How does a protein grip a surface that mixes aromatic rings, polar side chains and exposed backbone? Greasy groups benefit from cover, but a polar group stripped of water needs a new hydrogen-bond partner. That is the problem a nanobody faces at this site on baculoviral IAP repeat-containing protein 7-B-like from Lingula unguis. All structures and outcomes here are predicted by a model, and none is measured in an experiment.

Target: MRVEDFAVDALFAGPAYPQFTDICNRRATFGTWPLFLPELPDKLQAAGFFYTGFCDYVTCFYCGGQLRNWEDEGGSLTNVAWLEHARWVPRCPFLIAEKGQQFIDMVQSIYPPK

Starting nanobody: QVQLVESGGGLVQAGGSLRLSCAASGSIGIVDYMGWYRQAPGKERELVAAILLNGFANYADSVKGRFTISRDNAKNTVYLQMNSLKPEDTAVYYCNFKVPVGSGKLLRLEDYWGKGTPVTVSS

The two are predicted to dock like this:
């Protein structure tokens, strides 16, 4: 279904937050991260997210999609942030470029958005 | 319909200071991102400074050390203190708010833009 058609019309517009293209700038926003999940901030910033300061909401620098309600940090073999990015915003250009369509298709098959 | 209203622009001599402010005209949700952009004649709009809800701020290289962005979350108002102004700072300055909207796990961002406030720096 099309709940993930976020940013499709902006495909040629570039990132919604160009200043957060650099992962170091994203990392800097997590100083006030509220959840005690010590590996999650590193996974979030690698998957394109930065923290704006409200609850546990994180925003992708490219598509502008915002995700919340993080319950665990996943295992060492699974980046839960990439999984949720692919689950909810499968058409994000940054996600496609970094993980590829095969990864996204697998996530969509196993973990469709509810 | 909510509108953003900029104020504080005007004409100032080089080396002078101005303080811009921008507030929403009506009820608006939680504002994740407040930014100042500027556009000089014949140029593209560029980011000047931005500040997140948690107070994290960043600046264009051309204004670092001279401009300071701040926000008042209770009033949903953003400010830009502009010191040591140069003629190359002459532009129309626009504020931008980004507000998460929706329900469920994924939210989308809704952009609000002001109409702009002109700043002229004379030599």
């Amino acid at each position: 279904m099309r709940v993930e058609d976020f940013a499709v019309d902006a495909l040629f517009a570039g990132p919604a937050y160009p200043q957060f293209t650099d992962i170091c700038n994203r990392r800097a926003t997590f100083g006030t991260w509220p959840l005690f999940l010590p590996e999650l901030p590193d996974k979030l910033q690698a998957a394109g997210f930065f923290y704006t300061g409200f609850c546990d909401y994180v925003t992708c620098f490219y598509c502008g999609g915002q995700l919340r309600n993080w319950e665990d940090e996943g295992g060492s073999l699974t980046n839960v942030a990439w999984l949720e990015h692919a689950r909810w915003v499968p058409r994000c250009p940054f996600l496609i470029a970094e993980k590829g369509q095969q990864f996204i298709d697998m996530v969509q098959s196993i973990y469709p958005p509810k | 319909q909510v509108q953003l209203v900029e104020s504080g622009g005007g004409l100032v001599q080089a080396g002078g200071s101005l303080r811009l402010s921008c507030a929403a005209s009506g009820s608006i949700g939680i504002v994740d991102y407040m930014g100042w952009y500027r556009q000089a004649p014949g140029k593209e709009r560029e980011l000047v400074a931005a500040i997140l809800l948690n107070g994290f701020a960043n600046y264009a290289d051309s204004v670092k050390g001279r401009f300071t962005i701040s926000r008042d979350n209770a009033k949903n108002t953003v400010y830009l203190q502009m010191n040591s102004l140069k003629p190359e700072d002459t532009a129309v300055y626009y504020c931008n708010f980004k507000v998460p909207v929706g329900s469920g796990k994924l939210l989308r961002l809704e952009d609000y833009w002001g109409k702009g406030t002109p700043v002229t720096v004379s030599s």

Numbering is sequential along each chain, not by an antibody scheme. Mutations are always in the nanobody, and each variant is made from and compared with the incumbent, the best design so far.

What does K105G do in CDR3?

Result: It is expected to hurt. Lysine hydrogen-bonds to the backbone of target R68 and N69 and lies against R68 and W88. Glycine only grazes this area, and with no side chain it probably also loosens the loop.

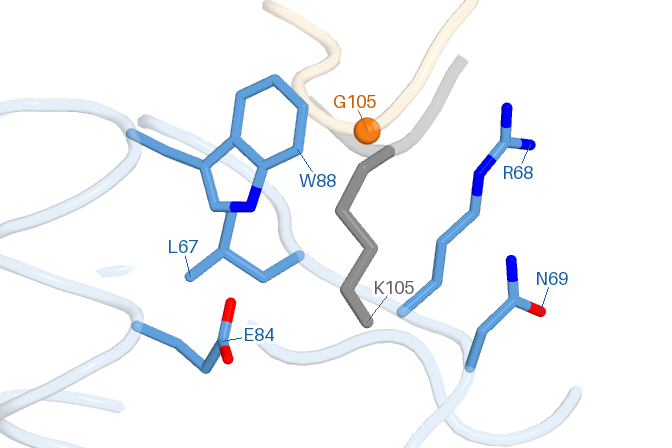
K105G near target R68, N69 and W88, with the old side chain gray, the new one orange and target residues blue. Dashes in these pictures mark polar contacts in a single prediction; the text goes by what most predictions agree on, which may be fewer bonds.

How do Y33F, N54S and P100L fare together?

Result: The predicted loss is large. In the incumbent, Y33 hydrogen-bonds to target Q19, N54 to the backbone of target T29, Y51 and T52, and P100 touches target Q66. The model cannot place the variant reliably, so its contacts cannot identify a cause.

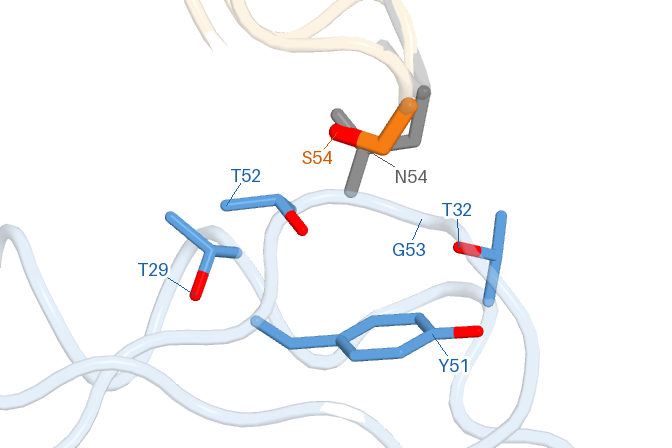
N54S near target T29, Y51 and T52, with the variant laid onto the earlier pose.

What about I30Q, L53I and L106S?

Result: This variant is far less likely to bind, by the model. Positions 30 and 53 keep their partners, but where L106 touches target G65, L67, W88 and V89, serine reaches only W88. The pose shifts, and D32 and N54 lose hydrogen bonds. Uncovering that greasy patch may contribute.

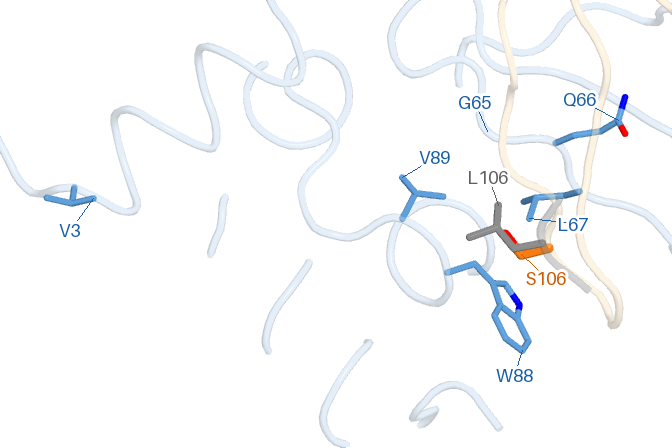
L106S beside target L67, W88 and V89.

What follows from F56Y, L107V and R108P?

Result: The modelled interaction is about unchanged, and the incumbent stays. Valine keeps leucine's contacts with target Y57, Q66 and R68, including the backbone bond to Q66. Proline gives up target F6, and Y56 touches only target F20, losing A28 and T29. These contacts may be dispensable, or the effects may cancel.

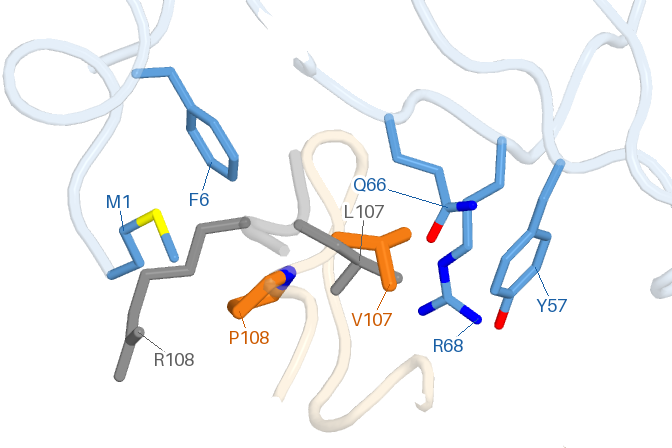
L107V and R108P near target F6, Y57, Q66 and R68.

And if F56Y is paired with I30V?

Result: The pair is expected to help and becomes the incumbent. Valine still touches target F54, and tyrosine covers target F20 and T29. Elsewhere, L52, P100 and G102 gain contacts while D32 loses its hydrogen bonds. Neither mutation adds a partner itself, so the source of the gain is unclear.

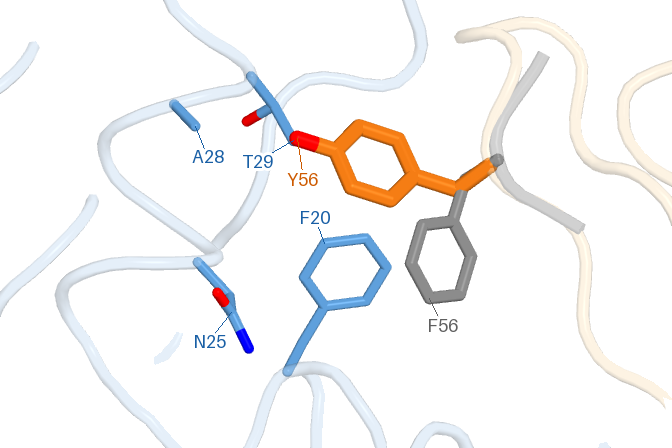
F56Y near target F20, A28 and T29, with the earlier binder laid onto the variant's pose.

What happens with K98R and L106R?

Result: The modelled interaction gets weaker. R98 reaches target Y17 and the A16 backbone, where lysine has no steady partner. R106 keeps target L67 and W88, adds V89 and bonds to the W88 backbone. A charge beside this nonpolar patch may cost more than the new bonds repay.

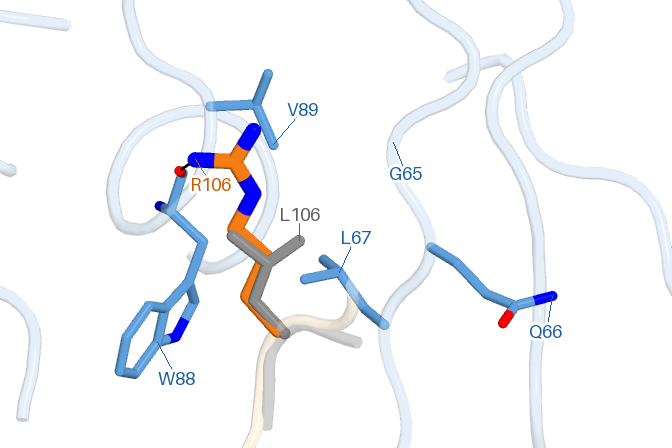
L106R beside target L67, W88 and V89.

How does the site respond to V30F and N54H?

Result: They are expected to reduce affinity. F30 adds target Y57 to its F54 contact. Histidine keeps asparagine's bond to the target Y51 backbone but loses the backbone pairing with T52. The pose shifts, perhaps to accommodate two larger side chains.

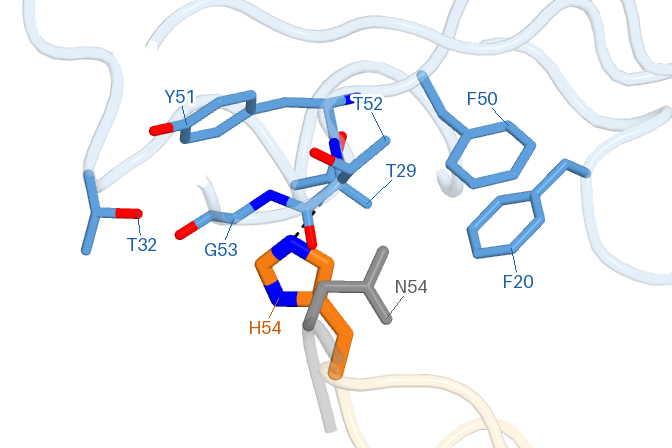
N54H near target T29, Y51 and T52.

What does L106Y do alone?

Result: It brings a predicted loss. Tyrosine touches target G65 and V89 as well as leucine's L67 and W88, while G102 loses its bond to target R68. A rigid ring with a polar tip may fit this patch less well despite reaching more of it.

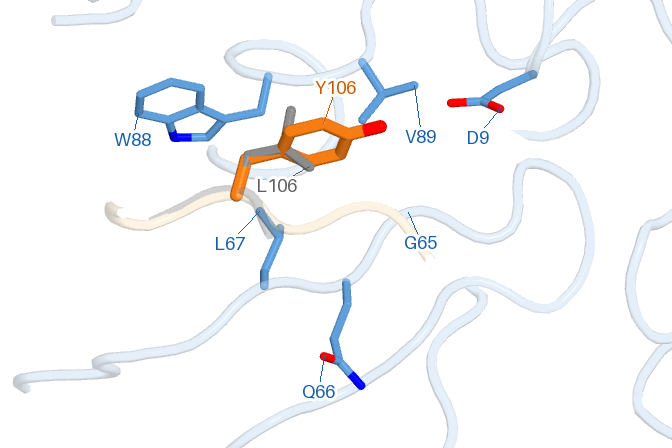
L106Y among target G65, L67, W88 and V89.

What does L109Q do alone?

Result: The modelled interaction gets stronger, and the mutation is carried forward. Leucine only brushes target Y17 and Q66, whereas glutamine hydrogen-bonds to Y17. D32 also regains its bonds to target T52 and Q66. An amide plausibly suits these polar neighbours better than a loosely held hydrocarbon.

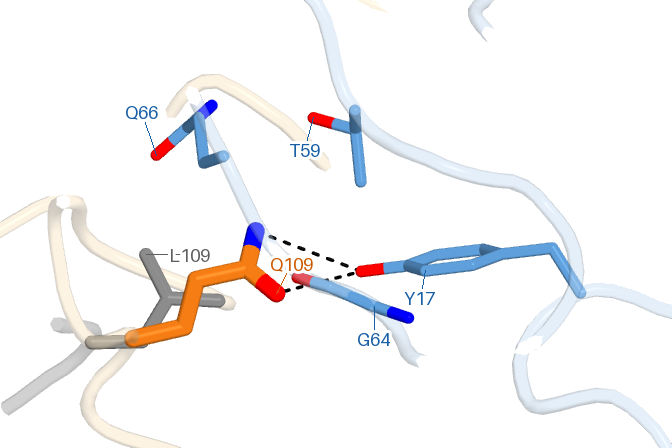
L109Q near target Y17, G64 and Q66.

What comes of D32F, A50I and L107F?

Result: They are expected to hurt badly. F32 trades aspartate's hydrogen bonds for contact with target F54 and Y57, I50 reaches target Y17 and F20, and F107 adds target L67. Meanwhile, L53 and N54 lose their bonds to the backbone of target Y51 and T52. The combined bulk may pry CDR2 away.

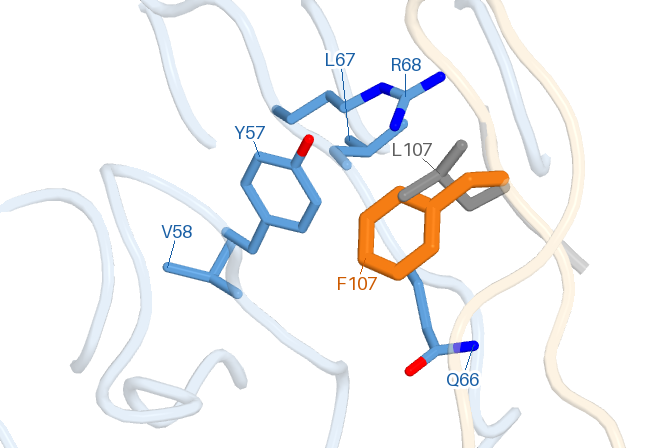
L107F beside target Y57, Q66, L67 and R68.

How do V30G and G104S compare with the incumbent?

Result: Binding is less likely, by the model. Glycine abandons valine's contact with target F54, while S104 keeps the backbone bond to target R68. K105 gains a salt bridge to target E84 but loses a bond to R68. Leaving the F54 ring less covered is one plausible cost.

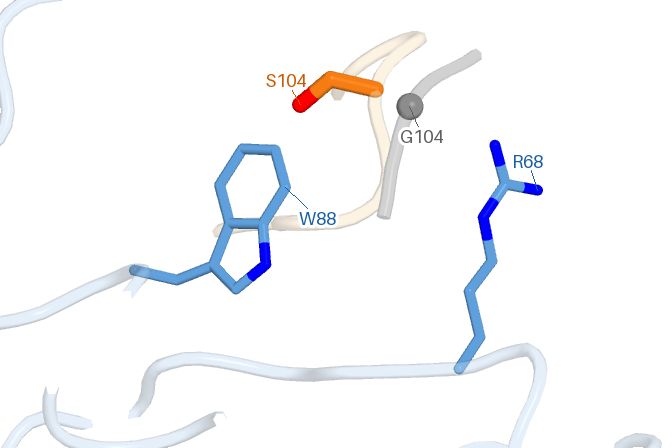
G104S near target R68 and W88.

What is the effect of L53R with Y56W?

Result: The model predicts a loss. Arginine still touches target F54 but loses leucine's G53 contact and backbone bond to T52. Tryptophan keeps target A28 and T29 but leaves F20. Both changes thin CDR2's contacts, and either could be responsible.

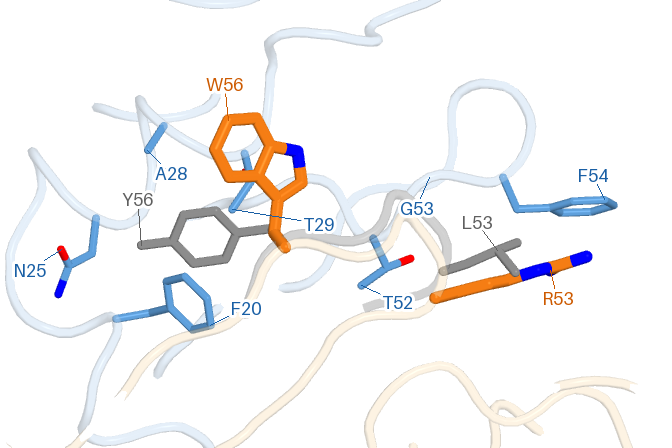
Y56W and L53R near target F20, T29, T52 and F54.

Where do P100I, G104A and L106F lead?

Result: They are expected to reduce affinity. I100 exchanges target Q66 for F54, and A104 keeps the bond to target R68. F106 adds target V3 and F6 to leucine's partners. A ring at 106 again spreads further without benefit, although replacing proline and glycine could also disturb the loop.

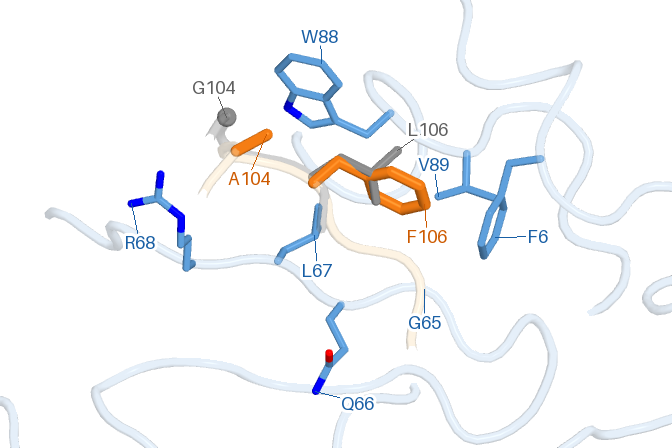
L106F and G104A near target F6, L67, R68 and W88.

What about D32L, L53F and N58S?

Result: This is a predicted gain, and all three enter the incumbent. L32 gives up aspartate's hydrogen bonds and lies against target T52 and F54. F53 preserves the backbone bond to T52 and the contacts with target G53 and F54, and S58 still touches target Q19. N54 now bonds to target T32, and Q109 to the target G64 backbone. Better nonpolar cover for F54 may explain the gain, but no mutation is tested alone.

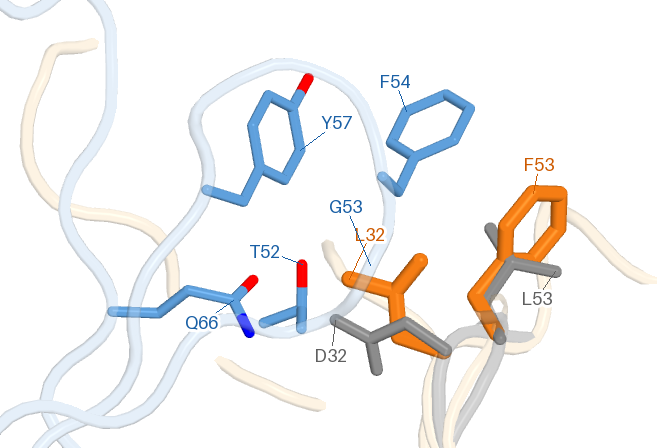
D32L and L53F around target T52, G53 and F54.

How do V30L, N54S and L106M perform?

Result: Predicted affinity holds about level, so the incumbent remains. L30 keeps target F54, and S54 replaces the bond to target T32 with a backbone bond to T52. Flexible, nonpolar M106 retains target L67 and W88 but not G65 or V89. N54S is therefore tolerable in this setting.

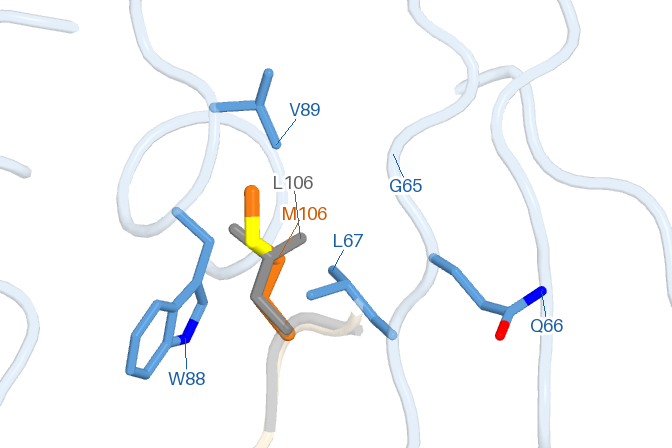
L106M beside target L67, W88 and V89.

What does Y33V do in CDR1?

Result: The modelled interaction weakens. Tyrosine rests against target Y17 and hydrogen-bonds to Q19, while valine holds neither, probably because it is short and has no hydroxyl. L47, L107 and Q109 lose contacts too.

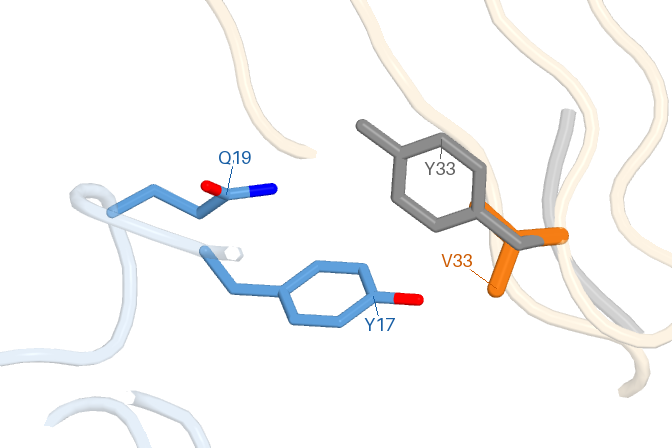
Y33V near target Y17 and Q19.

What does K105N do in CDR3?

Result: No real change is predicted, and it is not adopted. Asparagine loses target E84 but keeps the backbone pairing with R68, a bond to N69 and contact with W88. Set beside K105G, this suggests that a polar side chain matters more here than a positive charge.

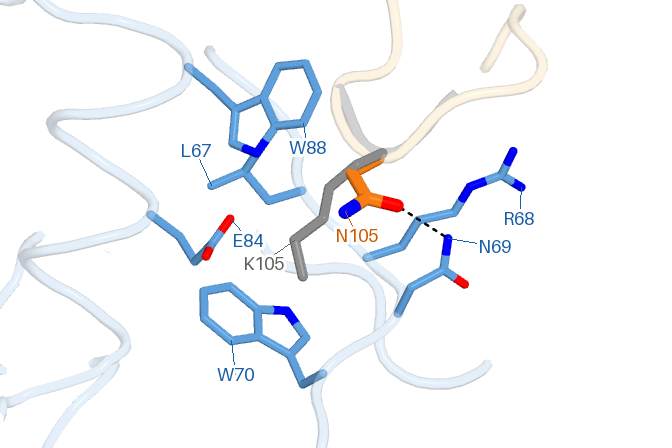
K105N near target R68, N69, E84 and W88.

The best design carries I30V, D32L, L53F, F56Y, N58S and L109Q. It has a confidently modelled interface and is predicted to bind far better than the starting nanobody.

Final nanobody: QVQLVESGGGLVQAGGSLRLSCAASGSIGVVLYMGWYRQAPGKERELVAAILFNGYASYADSVKGRFTISRDNAKNTVYLQMNSLKPEDTAVYYCNFKVPVGSGKLLRQEDYWGKGTPVTVSS

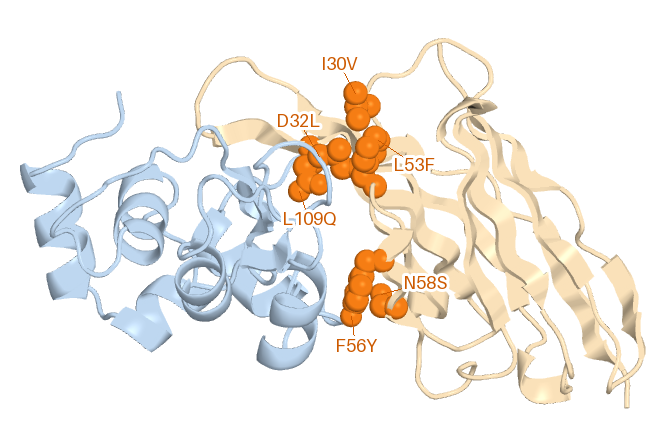
The final complex, with the target pale blue, the nanobody pale orange and side chains that differ from the start as orange spheres.

What does this target want from a binder? The predictions favor backbone pairing in two places, from nanobody position 53 to target T52 and from positions 105 and 107 to target R68 and Q66. They favor nonpolar side chains at 30, 32 and 53 around target F54, and leucine, or perhaps methionine, at 106 against target L67 and W88. Tyrosine suits 33, beside target Y17 and Q19, and serves at 56 over target F20 and T29. Polar neighbours are best met by glutamine at 109 and lysine or asparagine at 105.

The predictions weigh against glycine at 105, valine at 33 and tyrosine at 106. Less certainly, because they appear only in combinations, they discourage serine, arginine or phenylalanine at 106, and bulk or charge that disrupts CDR2's backbone bonds. Touching more of the target does not by itself improve predicted binding.